# Nanobody substitutions against a peptidylprolyl isomerase

The target is a peptidylprolyl isomerase from Aphanomyces astaci, possibly a single domain of it.

Target sequence: MELSKTIGEQSIVGVKVDLATQCKAQGNEAFKSKEFRRAEGYYKKGLQFLEAPQTCQYSQEELMTVGPVLATLHVNIAACCLQGSTVDSAKCILHCTQAIKHDPLNVKAWYRRSQAFMKQKEFALAKDDVTHALGLDQQPSTSIVTLRRHLVALQAASAKVKAAEIASFQHIFRS

Starting nanobody, numbered consecutively rather than by an antibody scheme: DVQLVESGGGLVQPGGSLRLSCAASESTIRDYSMAWYRQGPGEQRELVAVIGIVGFTKYADSVKGRFTISRDNAKNMVYLLMSNLRPEDTAVYYCNRLGRGPWGQGTQVTVSS

Computed backbone of the complex, before any changes:
């Protein structure tokens, strides 16, 4: 009964995208409630619905539809990795890199990877990613303000670590 | 613990250049300051160059302007670019976490006519 209604109006890819979009919505509700592990679970379930079977590949046309949804789910998982008392920066970088692969215009993917690199004290890589995000077509001023605030914080954190290194190296060589 | 393997040494004429490499394994070097040391014949091991986590560098007076230390955390590598080499630079060169942990075999640099 349910299959006949689905076949009438939707492709198999369209059904997968719809299911993944429902998982995204459920994840977003959990994220809003600060239930970040539960949110991550929903986003991962959405990714599972969009996995191509081993026996077939998405066409280029299908990838244009599926790719942005995959990127959004990965970006949302990356956001979960940045939450809580112990940030999982490695996992965040992995998911942002997948999001960029699927949608290189996704500003949030570059921004969140920059945040994760900053946590690892990889300040040059973090600067590259936020600079890339600033160079993409921008949403209105809020997105630009957020990116510029992050760049300022990143530069300040880099300077603080550099000052500590200068101090710790002060007497390392015999004069 | 971090395991370090030095390479890139060799015989070179005065005024020549060499690039030493230090491959790290077992764990990442990202969170550590790294250094090059050298030990000449009959001499004590001496600190030559240091590089911090964010890339601040400092050098022994004897090598300033001729040697450049660098790091590539993605490849887990530390480098020493040596230019305008002199006979007194002849030594076994070692990479280390500022004297922490075990020393590797080093790489021999010989500067001779």

Every structure and binding effect described here comes from prediction, and none from measurement.

## CDR2 and neighbouring positions

The first trial, Ile51Val + Ile53His, is predicted to bind more weakly than the parent sequence, meaning the best design so far. Both substitutions are in CDR2: one shortens a hydrophobic side chain, and the other replaces one with a polar ring. Neither nanobody can be placed reliably on the target, so contacts cannot account for the difference.

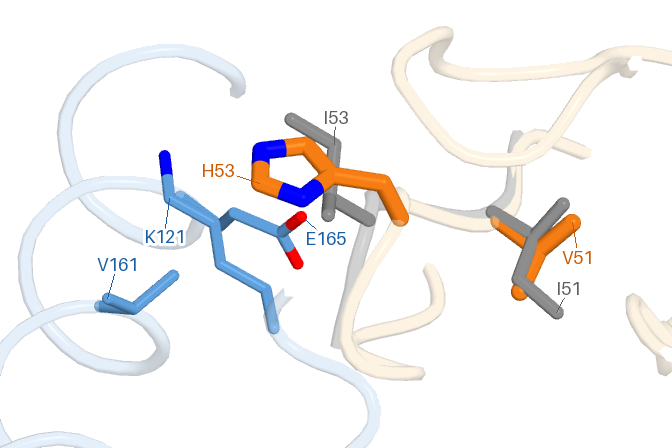
Ile51Val + Ile53His is shown with target Lys121, Val161 and Glu165, with old side chains in gray, new ones in orange and target residues in blue. Throughout, dashed lines are the polar contacts of just the one model drawn; only those that persist from model to model count as bonds in the text.

With Ile53Tyr + Val54Pro, the prediction is again for weaker binding. Tyrosine adds bulk, while proline restricts the loop and removes a backbone NH. Either might be costly, but the binding orientation is too uncertain to tell, and the starting sequence remains the parent.

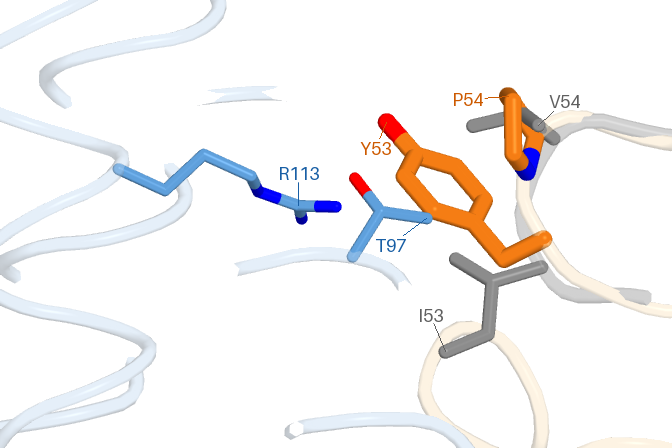
Ile53Tyr + Val54Pro appears with target Thr97 and Arg113, the old binder overlaid on the new pose.

Tyr59Ile leaves predicted binding essentially unchanged. It exchanges an aromatic ring at the end of CDR2 for a branched aliphatic group, with no dependable contacts to compare, and is not kept.

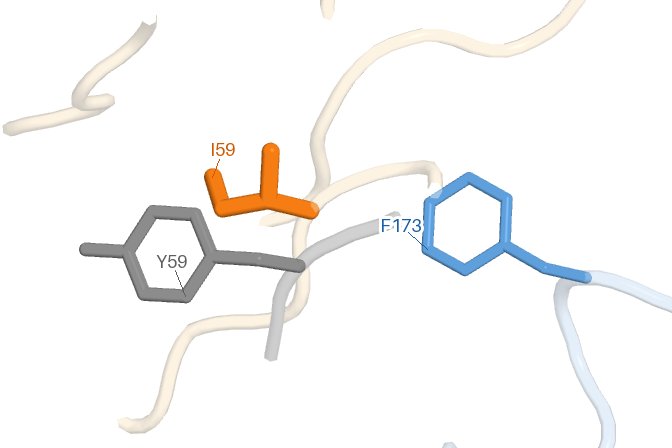
Tyr59Ile is drawn with target Phe173.

Ser33Asp + Phe56Tyr is predicted to bind about as tightly as the parent sequence. CDR1 gains a negative charge and the CDR2 ring gains a hydroxyl, yet the placement stays unresolved. Both could be neutral, or their effects could cancel, and neither is retained.

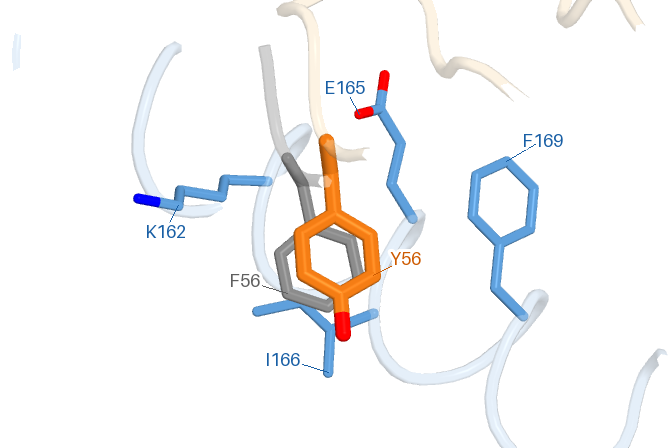
Phe56Tyr is shown with target Lys162, Glu165, Ile166 and Phe169.

Val54Ala + Lys58Glu is expected to bind more weakly. The pair removes two methyl groups and reverses a charge in CDR2. Without a trustworthy complex, we cannot say which matters, and both are dropped.

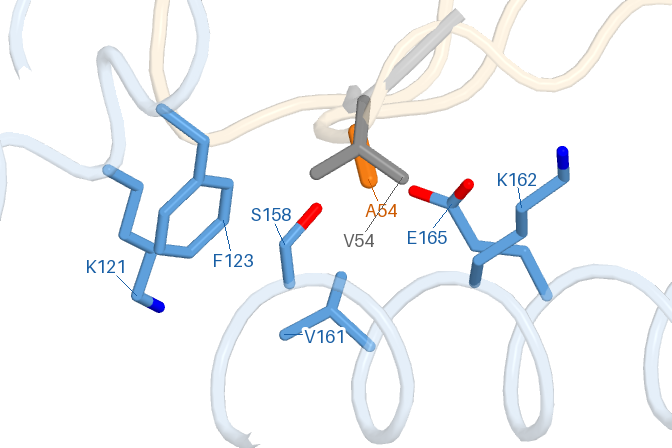
Val54Ala appears with target Lys121, Phe123, Val161, Lys162 and Glu165.

For Ile51Met + Lys58Arg, the modelled binding is also weaker. Position 51 stays hydrophobic and position 58 stays positive, so preserving chemical class is apparently not enough for at least one of them. The docking remains uncertain and the parent sequence stands.

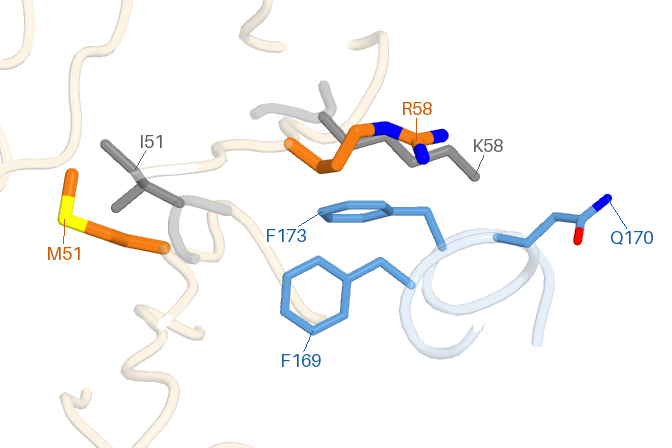
Ile51Met + Lys58Arg is drawn with target Phe169, Gln170 and Phe173.

## CDR1 positions 30 and 33

Arg30Ile is predicted to bind more weakly than the parent sequence. As a single substitution, it indicates that the long, charged arginine suits this position better than a short, branched hydrocarbon. There is no reliable structure to show why.

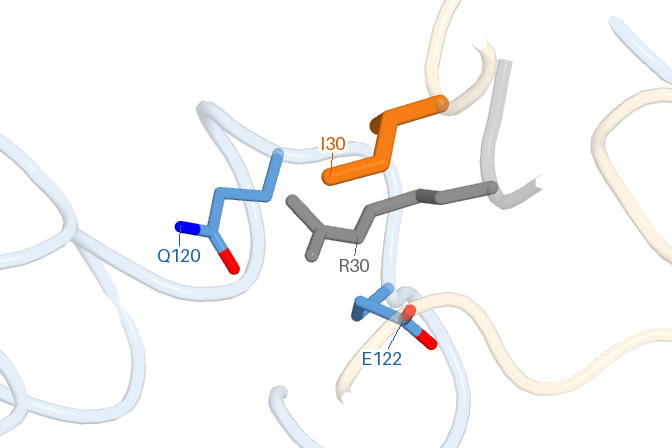
Arg30Ile is shown with target Gln120 and Glu122.

The prediction for Arg30Lys + Ser33Thr is likewise weaker binding. Lysine keeps the charge but loses the guanidinium group, and threonine adds a methyl beside the hydroxyl. These effects cannot be separated, the orientation is still undefined, and CDR1 stays as it began.

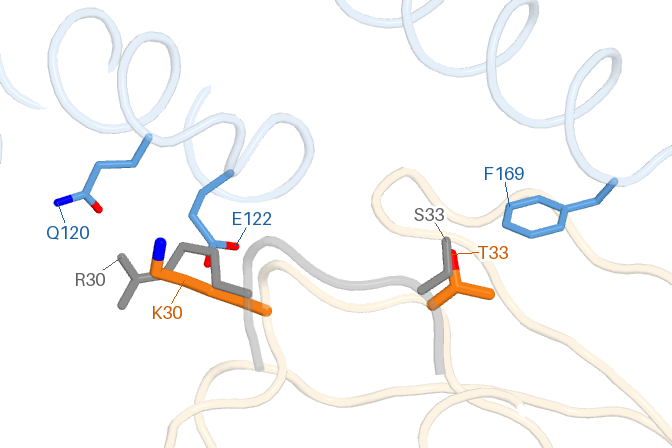
Arg30Lys + Ser33Thr appears with target Gln120, Glu122 and Phe169.

## CDR2 position 56 and CDR3 position 99

Phe56Tyr + Gly99Arg is predicted to bind more tightly and becomes the parent sequence. The nanobody now takes up a credible position on the target. Its Tyr56 lies against Glu165, Ile166 and Phe169 of a target helix, while Arg99 reaches Ile172 in the loop just beyond.

Arginine offers a long aliphatic stem that can cover hydrophobic surface, whereas glycine has no side chain to offer. Phe56Tyr brought no gain when paired with Ser33Asp, which hints that Arg99 matters, although this trial does not isolate it.

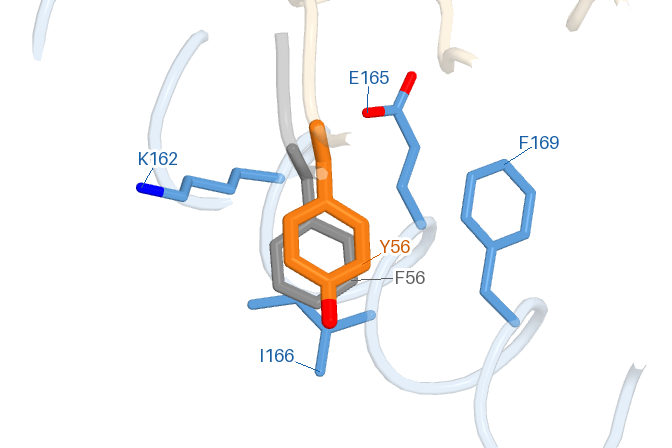
Phe56Tyr is drawn with target Lys162, Glu165, Ile166 and Phe169.

Tyr56Thr also gives tighter predicted binding, and it is carried forward. Threonine touches the same three target residues as tyrosine but adds a hydrogen bond to Glu165. The likely advantage is geometric: its hydroxyl sits close to the backbone, within reach of the glutamate, while tyrosine holds its hydroxyl at the far end of a ring. Threonine also has a methyl group to contribute to packing.

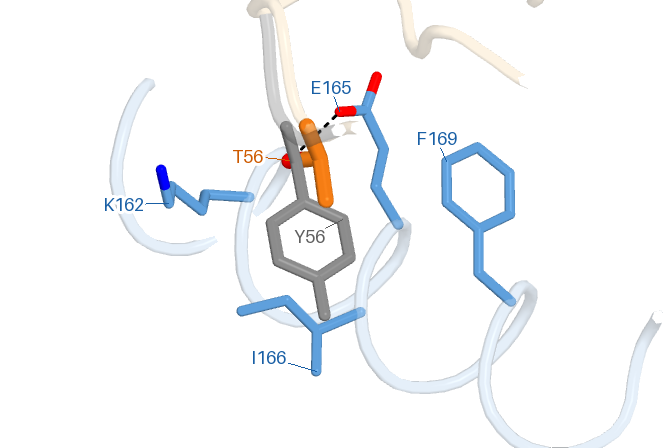
Tyr56Thr is shown with target Lys162, Glu165, Ile166 and Phe169.

Thr56Phe, which restores the starting residue, is predicted to bind far more weakly than the parent sequence. The ring still rests on target Glu165, Ile166 and Phe169, but the hydrogen bond to Glu165 is gone. Threonine has now outperformed both aromatics, suggesting that a compact, well-placed donor is worth more here than extra hydrophobic area, and it stays.

This variant differs from the starting nanobody only by Gly99Arg, yet it has a defined binding position. That supports a role for the arginine in settling the modelled complex.

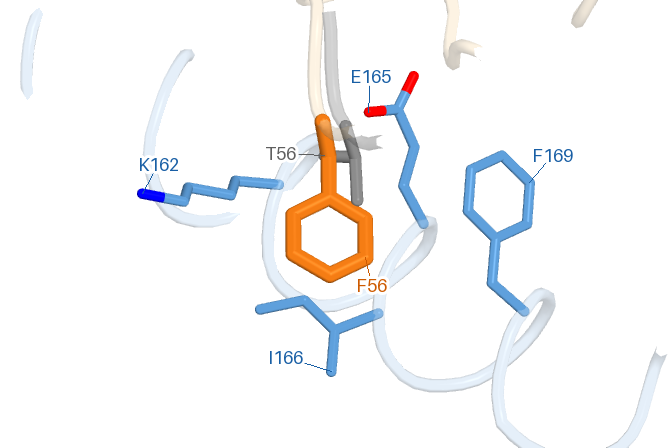
Thr56Phe appears with target Lys162, Glu165, Ile166 and Phe169.

## Contacts across the three CDRs

Arg30Gly + Leu98Ser is predicted to bind more weakly and is set aside. In the parent sequence, Arg30 of CDR1 lies against target Gln120 and Glu122, and Leu98 of CDR3 covers target Phe169 and Ile172. Neither replacement keeps a persistent contact, plausibly because glycine has no reach and serine is too small and polar for a hydrophobic patch.

The losses extend further: the nanobody's Ile53 leaves target Lys121, and its framework Asn73 loses a hydrogen bond to target Glu122. The whole edge facing that target loop seems to loosen, although the cost cannot be assigned to either substitution alone.

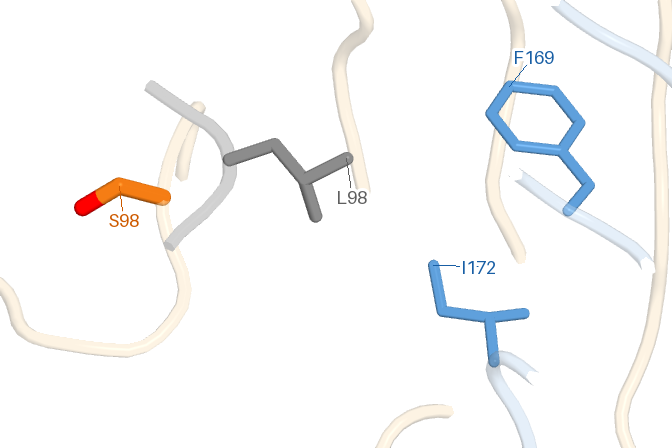
Leu98Ser is drawn with target Phe169 and Ile172.

For Val54Asn + Arg99Val, predicted binding is much weaker, and the parent sequence is retained. Val54 had nestled against target Phe123, Val161 and Lys162, with a backbone hydrogen bond to Glu165, while Arg99 only grazed Ile172. The variant can no longer be docked convincingly.

A polar amide is probably a poor match for the largely hydrophobic surface around Val54, and the proline and alanine variants were also predicted to bind more weakly. However, each of the three carried a second substitution, and here the shortening of residue 99 could contribute too.

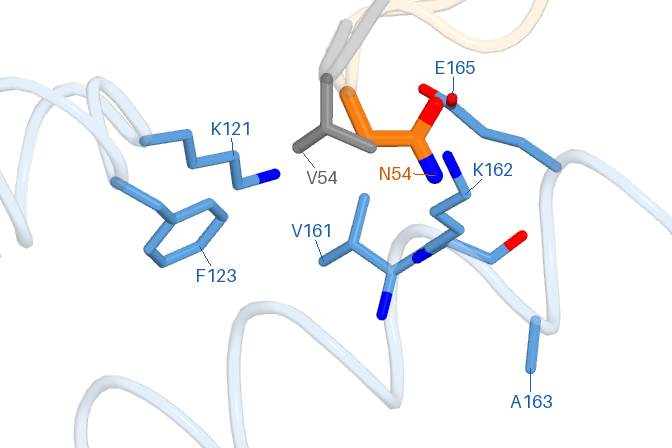
Val54Asn is shown with target Lys121, Phe123, Val161, Lys162 and Glu165, the variant overlaid on the earlier design's pose.

Val50Ala + Gly55Tyr is predicted to bind far more tightly and becomes the new parent sequence. Both positions are in CDR2. Ala50 keeps the contact that valine made with target Phe169. Where Gly55 only brushed target Glu165, Tyr55 hydrogen-bonds to it through the backbone and extends to target Glu122, adding both packing and another hydrogen bond.

Other nanobody residues gain as well. Arg30 forms a hydrogen bond to target Gln120, and Val54 adds a backbone hydrogen bond to Lys162 and packing against Glu165. Tyrosine may tie the target's loop and helix to the same stretch of CDR2, while the smaller alanine may let the nanobody sit closer. The two were tested only together, so they share the credit.

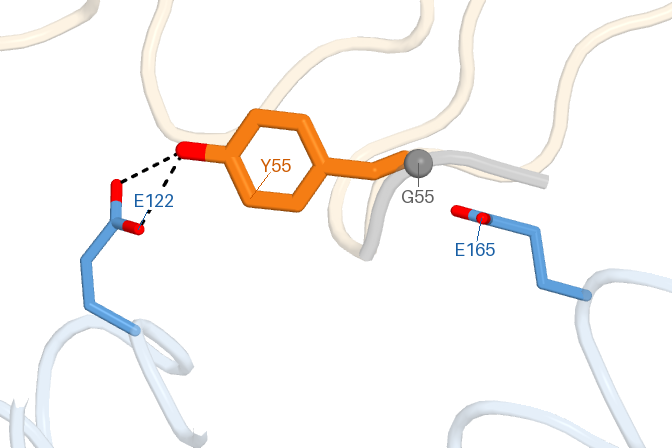
Gly55Tyr appears with target Glu122 and Glu165.

Arg99Trp makes no appreciable difference to predicted binding, so arginine is kept. The indole rests on target Ile172, as the arginine did. A positive charge therefore seems unnecessary at this CDR3 position, and a side chain large enough to reach the isoleucine may suffice.

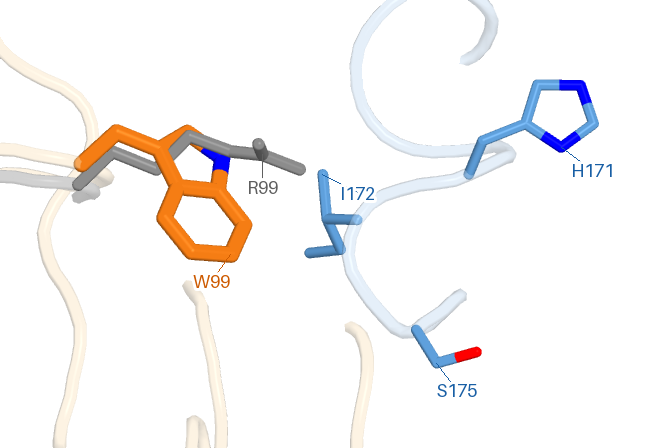
Arg99Trp is drawn with target His171, Ile172 and Ser175.

## The complex and the target's preferences

The best design overall carries Val50Ala + Gly55Tyr + Phe56Thr + Gly99Arg. It is predicted to bind far more tightly than the starting nanobody, although confidence in the modelled interface is only moderate.

Final nanobody: DVQLVESGGGLVQPGGSLRLSCAASESTIRDYSMAWYRQGPGEQRELVAAIGIVYTTKYADSVKGRFTISRDNAKNMVYLLMSNLRPEDTAVYYCNRLRRGPWGQGTQVTVSS

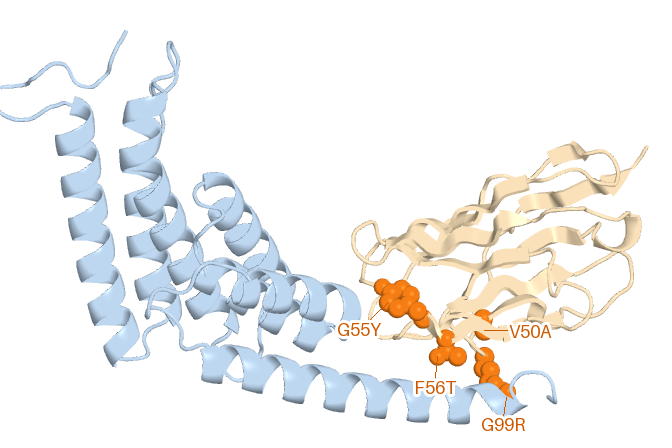
The final complex shows the target in pale blue and the nanobody in pale orange, with side chains that differ from the start as orange spheres.

The predictions favor a CDR2 that lies closely along the target helix, with nanobody residues 53 to 56 all making backbone hydrogen bonds to Glu165. Position 54 appears to suit a hydrophobic valine against target Phe123 and Val161. Position 56 has the clearest preference, for a compact threonine that hydrogen-bonds to target Glu165 and, in the final model, Lys162.

At the target loop from Gln120 to Glu122, the models favor long side chains with hydrogen-bond donors. The nanobody's Arg30 engages Gln120, while Tyr55 and framework Asn73 engage Glu122.

Target Phe169, Ile172 and Phe173 form a hydrophobic patch that calls mainly for nonpolar cover. The nanobody's Ser33, Ala50 and Leu98 meet Phe169, framework Leu47 and Ala60 meet Phe173, and either arginine or tryptophan at 99 reaches Ile172. Lys58 lies across all three and hydrogen-bonds to the target backbone at Phe169 and Gln170.

The predictions most directly discourage an aromatic ring at position 56 and isoleucine at 30. On the less certain evidence of paired substitutions, they also argue against replacing Ile51, Ile53, Val54 or Lys58, and against shrinking the side chains at 98 and 99.